# Designing a minibinder against human nuclear RNA export factor 3

The target is the RRM domain of human nuclear RNA export factor 3.

Target sequence: WFKITVPFGIKYNEKWLLNLIQNECSVPFVPVEFHYENMHASFFVENASIAYALKNVSGKIWDEDNEKISIFVNPAGIPH

Starting binder: SEEERDLRELRRMRRDFRRWIRHIIRTNPGVSPAEIRRLRRQFVRFITKAKKNRRALRRALRKMNQ

A model of the two together, with the target as the first chain:
Amino acid sequence: WFKITVPFGIKYNEKWLLNLIQNECSVPFVPVEFHYENMHASFFVENASIAYALKNVSGKIWDEDNEKISIFVNPAGIPH
Amino acid sequence: SEEERDLRELRRMRRDFRRWIRHIIRTNPGVSPAEIRRLRRQFVRFITKAKKNRRALRRALRKMNQ
């Protein structure tokens, strides 16, 4: 599994953020266990190809204040 | 008091952010210094807003526990 982290994701609504990411991601993905972690938003994906595609979204999406949104991807164990 | 609780939470957020940045640098060696500086600026803006507006701080803290 891979953990996807969006810095300062607490600023964003879950549906809004996931739709924004999906619109830029070249492949469909299923976010698993979306949650806020401190100031950040996190979710999991099972597939490495999807994780790689999500990493390529980093810096290509902007919030409503024109701030670039970063995406970090780390290998993880099974969620939960 | 509420003020003391709020100050403890702000200090905790700073500590957690520093720990998180070190983790990101360690686990993402390709991350640019410019991206790290941008993340630090975002944190400074977040903390500055929270210090000026306790309702915004409380709202963020409640959301963190969802």
């Amino acid at each position: 599994w891979f953990k996807i982290t969006v810095p300062f994701g607490i600023k964003y609504n879950e549906k809004w953020l996931l739709n924004l990411i999906q619109n830029e991601c070249s492949v469909p993905f299923v976010p698993v266990e979306f949650h806020y972690e401190n100031m950040h938003a996190s979710f999991f994906v099972e597939n490495a190809s999807i994780a790689y595609a999500l990493k390529n979204v980093s810096g290509k999406i902007w919030d409503e204040d024109n701030e670039k949104i970063s995406i970090f991807v780390n290998p993880a164990g099974i969620p939960h | 008091s509420e003020e003391e609780r709020d100050l403890r939470e702000l200090r905790r957020m700073r500590r957690d952010f520093r720990r998180w940045i070190r983790h990101i640098i360690r686990t993402n060696p390709g991350v640019s210094p410019a991206e790290i500086r941008r993340l630090r600026r975002q944190f400074v803006r977040f903390i500055t807003k929270a210090k000026k507006n306790r309702r915004a701080l409380r709202r963020a803290l409640r959301k963190m526990n969802q």

Every structure and binding outcome here comes from computation rather than experiment.

## Design 1: Glu35→Ser + Arg45→Gln + Met64→Leu

In the starting binder, Glu35 hydrogen-bonds to target Ser70, Arg45 forms a salt bridge with target Glu67, and Met64 lies against target Ile10, Asn38 and Met39. What happens when all three change?

Result: Predicted affinity decreases. The hydrogen bond and salt bridge disappear, and Leu64 meets target Ile10, Tyr36 and Glu37. The lost polar contacts may be responsible, though no substitution is isolated.

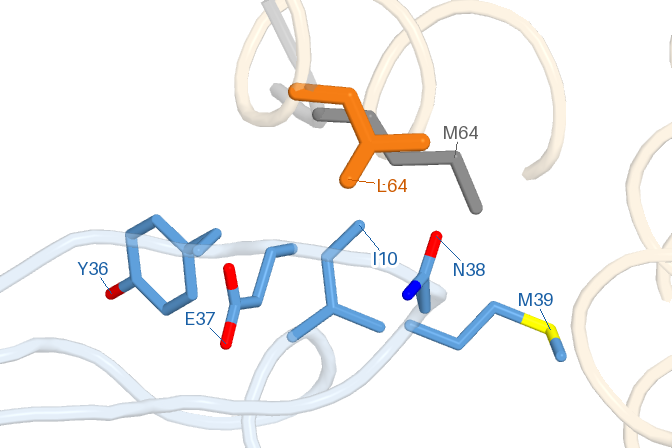
Met64→Leu beside target Ile10, Tyr36 and Met39, with the old side chain gray, the new orange and target residues blue. Throughout, dashed lines are the polar contacts of just the one model drawn; the description keeps to bonds found in a majority of the models.

## Design 2: Gln42→Asp + Met64→Thr

Binder Gln42 rests against target Phe8 and Glu67, while Met64 covers target Ile10, Asn38 and Met39. How do shorter side chains fare?

Result: The predicted loss is large. Asp42 keeps only target Phe8, and Thr64 touches only target Tyr36. Both a negative charge near target Glu67 and reduced hydrophobic coverage could contribute.

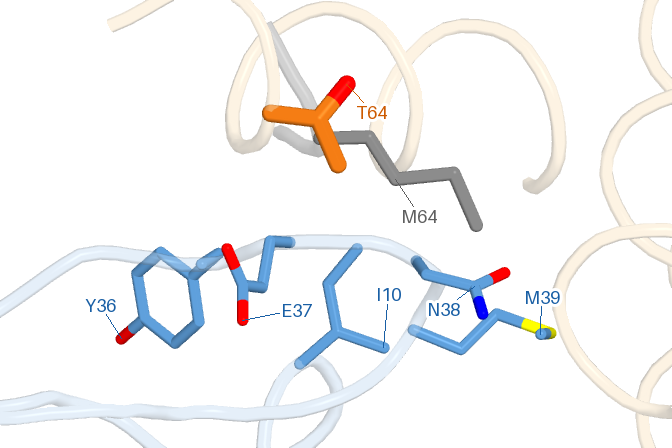
Met64→Thr beside target Ile10, Tyr36 and Met39.

## Design 3: Glu35→Asn + Phe46→Met

Binder Glu35 bonds to target Ser70, and Phe46 sits against target Ile10 and Met39. What follows from removing the charge and the ring?

Result: Predicted binding is reduced. Asn35 preserves the hydrogen bond, while Met46 leaves target Ile10 and touches Phe8, Lys11 and Met39. Losing the ring may matter, but so may the charge.

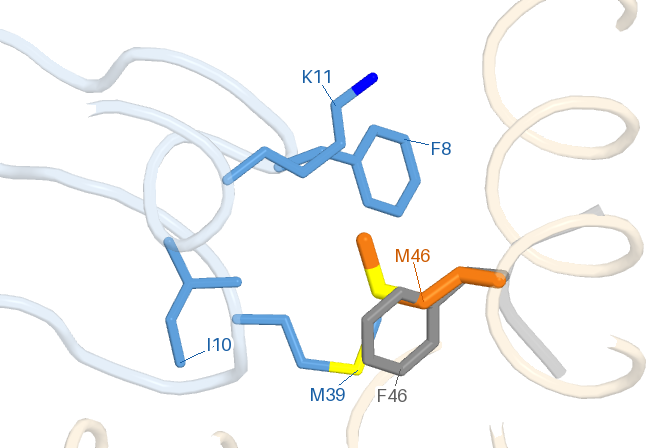
Phe46→Met among target Phe8, Ile10, Lys11 and Met39.

## Design 4: Leu39→Ile

Leu39, in the binder's second helix, nestles against target Pro7 and Phe72. Does its isomer behave differently?

Result: There is a predicted loss. Ile39 has the same partners, so the contacts do not explain it; branching nearer the backbone may fit less comfortably.

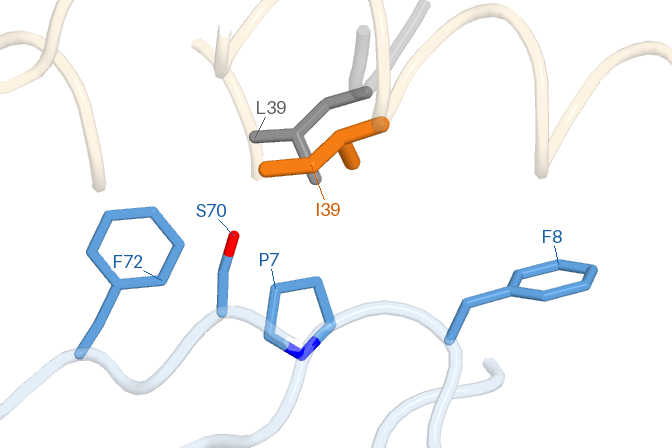
Leu39→Ile beside target Pro7 and Phe72.

## Design 5: Asp16→Phe + Lys63→Asn + Gln66→Glu

Binder Asp16 touches target Asn38, and Gln66 grazes target Tyr36. Binder Lys63 lies along target Ile10 and Tyr36 and hydrogen-bonds to the backbone of Ile10 and Tyr12. What does replacing all three do?

Result: Predicted affinity decreases. Asn63 retains target Ile10 but loses the backbone bonds, Phe16 makes only glancing contact, and Glu66 has no steady partner. Lysine's lost reach is one plausible cause.

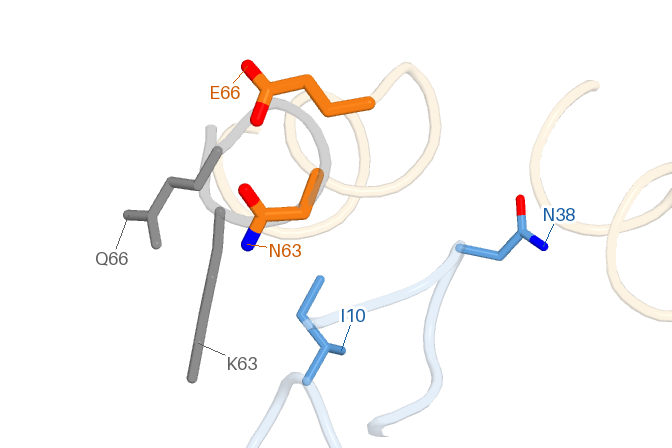
Lys63→Asn + Gln66→Glu with target Ile10 and Asn38, the old binder overlaid on the new pose.

## Design 6: Glu35→Val + Arg45→Lys + Phe46→Leu

These second-helix binder residues engage target Ser70, Glu67, and the Ile10 and Met39 patch, respectively. How does the interface respond?

Result: Predicted binding is essentially unchanged, and the starting binder remains the current lead. Val35 loses the hydrogen bond, Lys45 keeps the salt bridge, and Leu46 meets target Lys11 and Met39. A new bond from binder Gln42 to the target's Lys68 backbone may compensate.

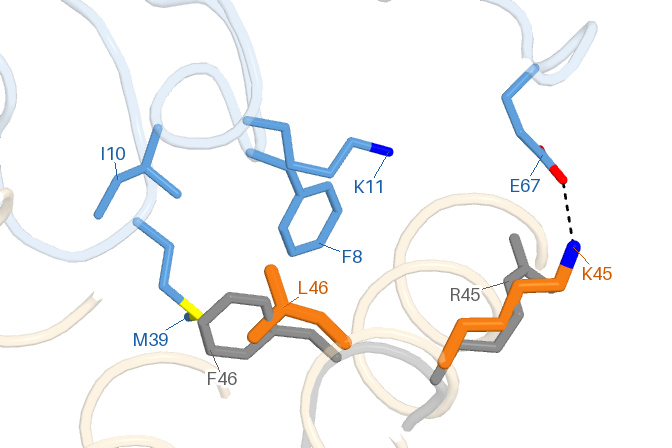
Arg45→Lys + Phe46→Leu with target Lys11, Met39 and Glu67.

## Design 7: Trp20→His + Lys63→Leu

Binder Trp20 spans target Pro7, His40 and Phe72, while Lys63 bonds to the target backbone. What comes of a smaller ring and a nonpolar chain?

Result: Predicted affinity decreases sharply. His20 reaches only target His40, and Leu63 touches target Ile10 without hydrogen bonds. Thinning both patches at once probably explains the size of the drop.

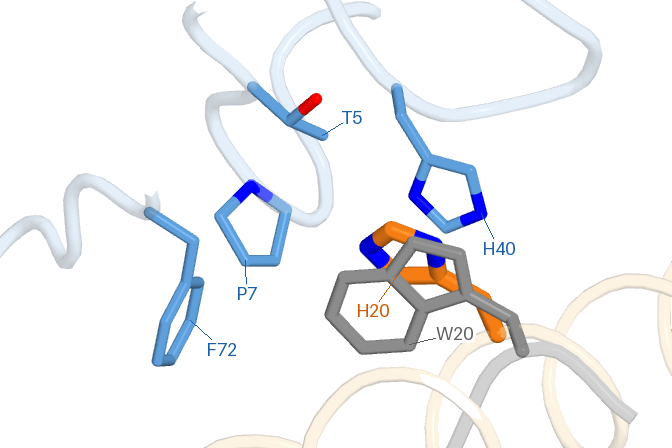
Trp20→His beside target Pro7, His40 and Phe72.

## Design 8: Gln42→Phe

Binder Gln42 contacts the target's aromatic Phe8 and acidic Glu67. How does a ring fare between them?

Result: Predicted binding is greatly reduced. Phe42 keeps target Phe8 and exchanges Glu67 for Lys11. A rigid, nonpolar ring probably suits these partly charged surroundings poorly.

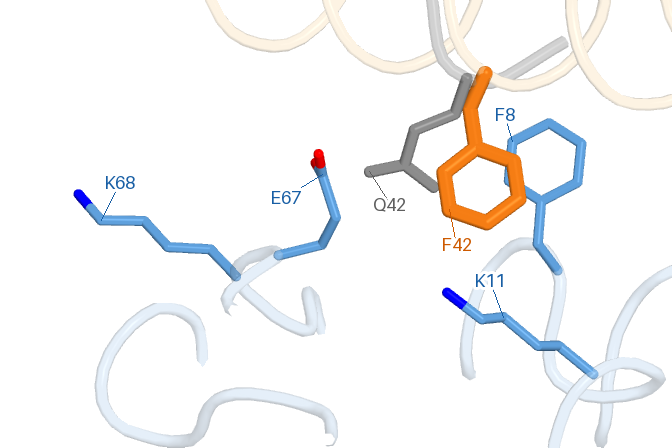
Gln42→Phe among target Phe8, Lys11 and Glu67.

## Design 9: Gln42→Arg

What if the same glutamine, beside target Phe8 and Glu67, becomes long and positively charged?

Result: Predicted affinity holds about level, and the substitution is not kept. Arg42 retains target Phe8, hydrogen-bonds to Tyr12 and forms a salt bridge with Asp63. Repulsion from nearby target Lys11 may cancel these additions.

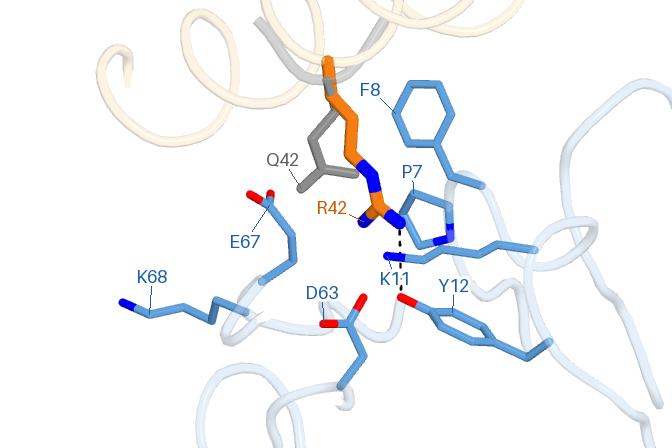
Gln42→Arg among target Phe8, Lys11, Tyr12 and Asp63.

## Design 10: Leu39→Met

Binder Leu39 lies against target Pro7 and Phe72. What does an unbranched chain do here?

Result: Predicted affinity decreases. Methionine keeps both partners, and binder Arg41 even gains a salt bridge to target Glu67, so the contacts leave the loss unexplained. Taken with isoleucine, this suggests that leucine's particular shape matters.

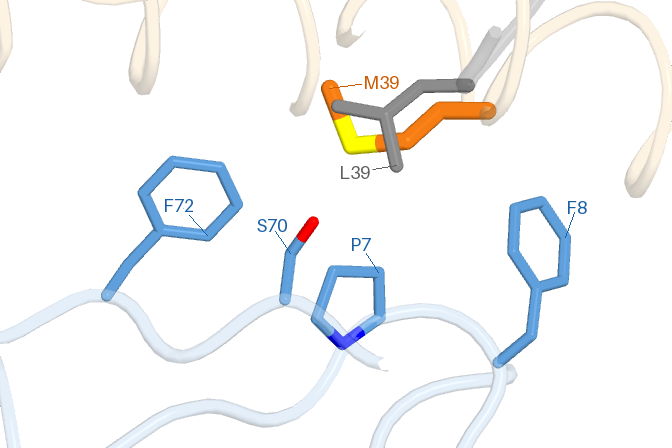
Leu39→Met beside target Pro7 and Phe72.

## Design 11: Ile24→Phe

Ile24, in the binder's first helix, touches target Phe72. What happens when ring meets ring?

Result: A predicted loss follows. Phe24 contacts target Phe72, but binder Trp20 and Val31 lose it, and binder Thr27 loses its hydrogen bond to target Asn74. The extra bulk seems to displace its neighbors.

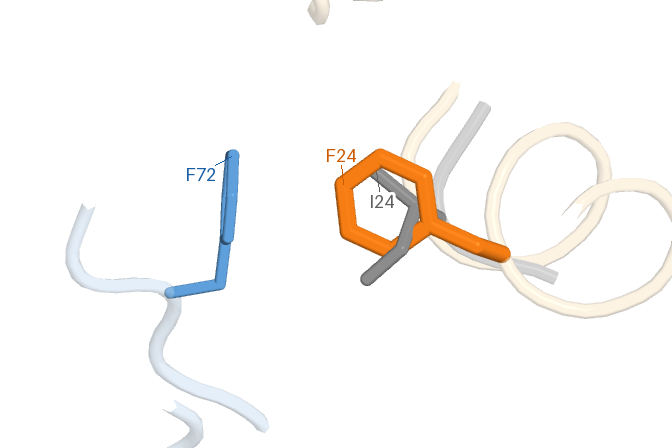
Ile24→Phe beside target Phe72.

## Design 12: Ala60→Val

Ala60, in the binder's third helix, only brushes target Ile10. Does a little more bulk matter?

Result: Predicted affinity increases, making this the current lead. Val60 still only brushes Ile10, while binder Phe46 gains target Lys11 and binder Met64 loses target Met39. These shifts offer no clear explanation.

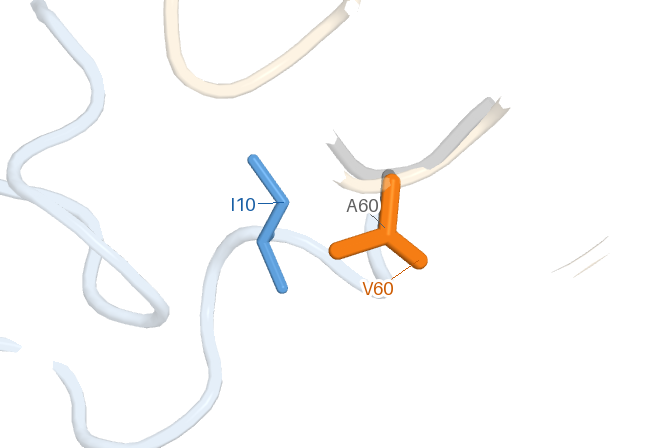
Ala60→Val beside target Ile10.

## Design 13: Asp16→Leu + Arg38→Leu

In the current lead, Asp16 grazes target Asn38. Binder Arg38 lies along target Lys68, hydrogen-bonding to its backbone and to Ser70. What if both become leucine?

Result: Predicted binding is improved, and both substitutions join the current lead. Leu16 settles against target Asn38, and Leu38 touches target Lys68 without arginine's bonds. Binder Gln42 now bonds to that backbone. Added nonpolar contact and leucine's preference for helices may help, though neither substitution can be credited alone.

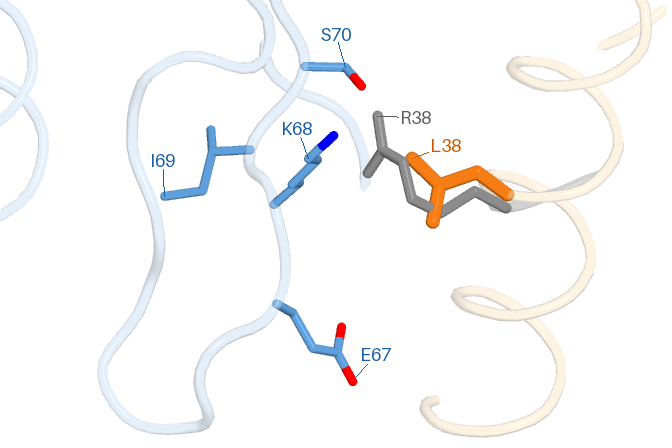
Arg38→Leu beside target Lys68 and Ser70.

## Design 14: Arg14→Glu + Phe17→His + Ile25→Lys

Binder Phe17 leans on target Phe8, while Arg14 and Ile25 have no lasting target contact. How much do these first-helix positions matter?

Result: There is no clear predicted gain or loss, so the current lead stays. His17 skims target Phe8 and Met39, and the other two remain unengaged. Close contact from position 17 appears dispensable in this combination.

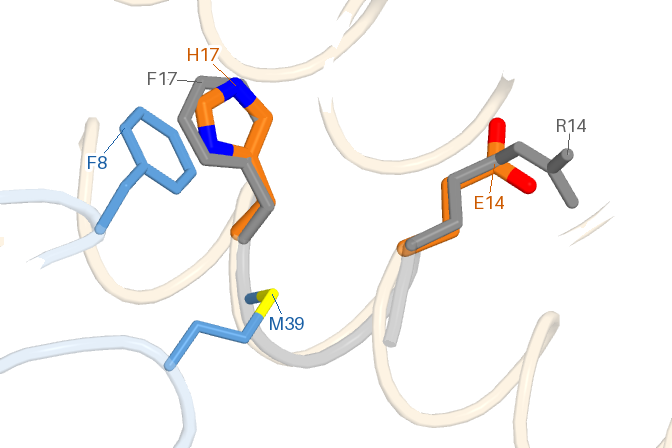
Arg14→Glu + Phe17→His with target Phe8 and Met39.

## Design 15: Trp20→Phe

Binder Trp20 covers target Pro7, His40 and Phe72. What does a smaller, fully nonpolar ring do?

Result: Predicted binding is about the same, and the current lead stands. Phe20 keeps target Pro7 and His40 and trades Phe72 for Thr5, apparently an even exchange.

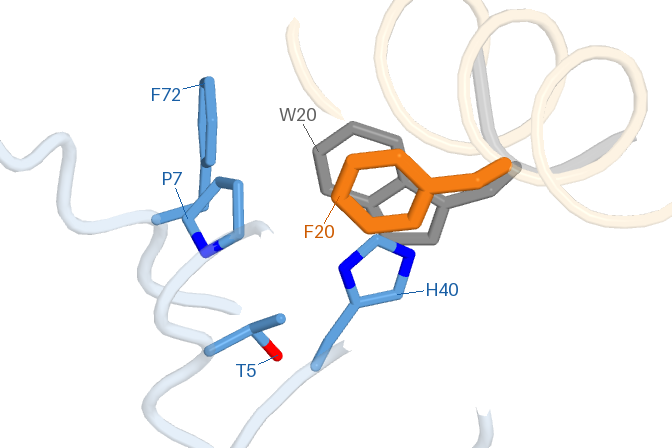
Trp20→Phe among target Thr5, Pro7, His40 and Phe72.

## Design 16: Trp20→Phe + His23→Trp + Lys52→Arg

Binder Trp20 still covers target Pro7, His40 and Phe72, while binder His23 and Lys52 lack steady target partners. What happens when they change together?

Result: A predicted gain makes this the current lead. Phe20 behaves as before, Trp23 reaches target Asn74, and Arg52 stays off the target. Since Trp20→Phe alone is neutral, the additions probably matter, perhaps through Trp23's new contact, but their effects are not separated.

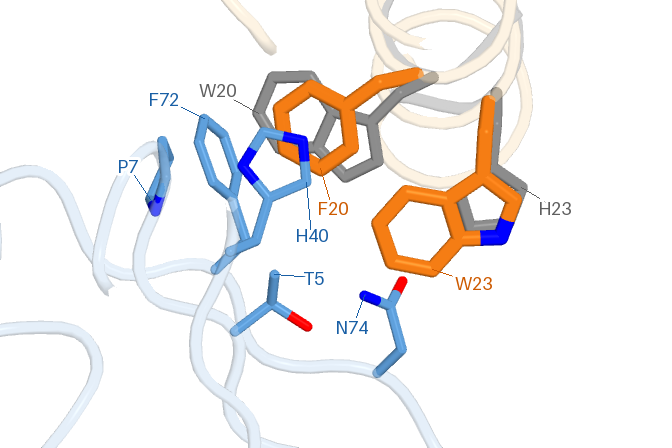
Trp20→Phe + His23→Trp with target Thr5, Pro7, His40 and Asn74.

## Design 17: Leu16→Phe

Binder Leu16 rests against target Asn38. How does a larger hydrophobic side chain fare?

Result: Predicted affinity decreases steeply, so leucine stays. Phe16 still meets Asn38, while binder Met64 loses target Met39. The ring may crowd this loop, though the contacts hardly explain so large a loss.

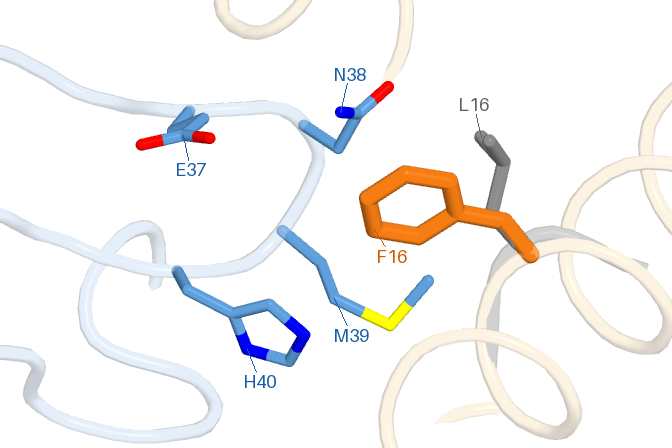
Leu16→Phe beside target Asn38 and Met39.

## The final design

Design 16 is best overall, with predicted binding greatly improved over the start. It carries Asp16→Leu + Trp20→Phe + His23→Trp + Arg38→Leu + Lys52→Arg + Ala60→Val.

Final binder: SEEERDLRELRRMRRLFRRFIRWIIRTNPGVSPAEIRLLRRQFVRFITKAKRNRRALRRVLRKMNQ

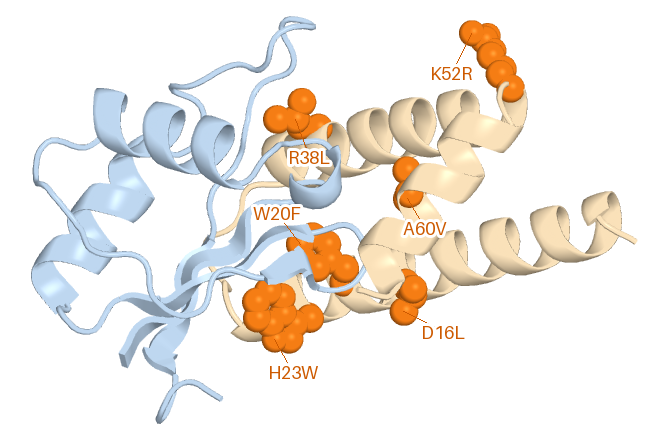
The final complex, with the target pale blue, the binder pale orange and side chains that differ from the start as orange spheres.

## What this target wants from a binder

The predictions favor closely fitted hydrophobic side chains over two patches. Around target Pro7 and Phe72, these are binder Ile24, Leu39 and phenylalanine or tryptophan at 20. Around target Phe8, Ile10 and Met39, they are binder Phe43, Phe46 and Met64, with valine preferred to alanine at 60. Binder Leu16, Trp23 and Leu38 are favored as parts of combinations.

The favored designs also keep polar links: binder Lys63 to the target backbone, Thr27 to target Asn74, and a positive charge at 45 facing target Glu67. Binder position 42 suits a long hydrogen-bond donor, glutamine or arginine.

The predictions argue against phenylalanine at binder positions 16, 24 and 42, and against isoleucine or methionine at 39. Replacing Lys63 or Met64, or introducing His20 or Asp42, also looks unfavorable, although that evidence comes only from combined substitutions.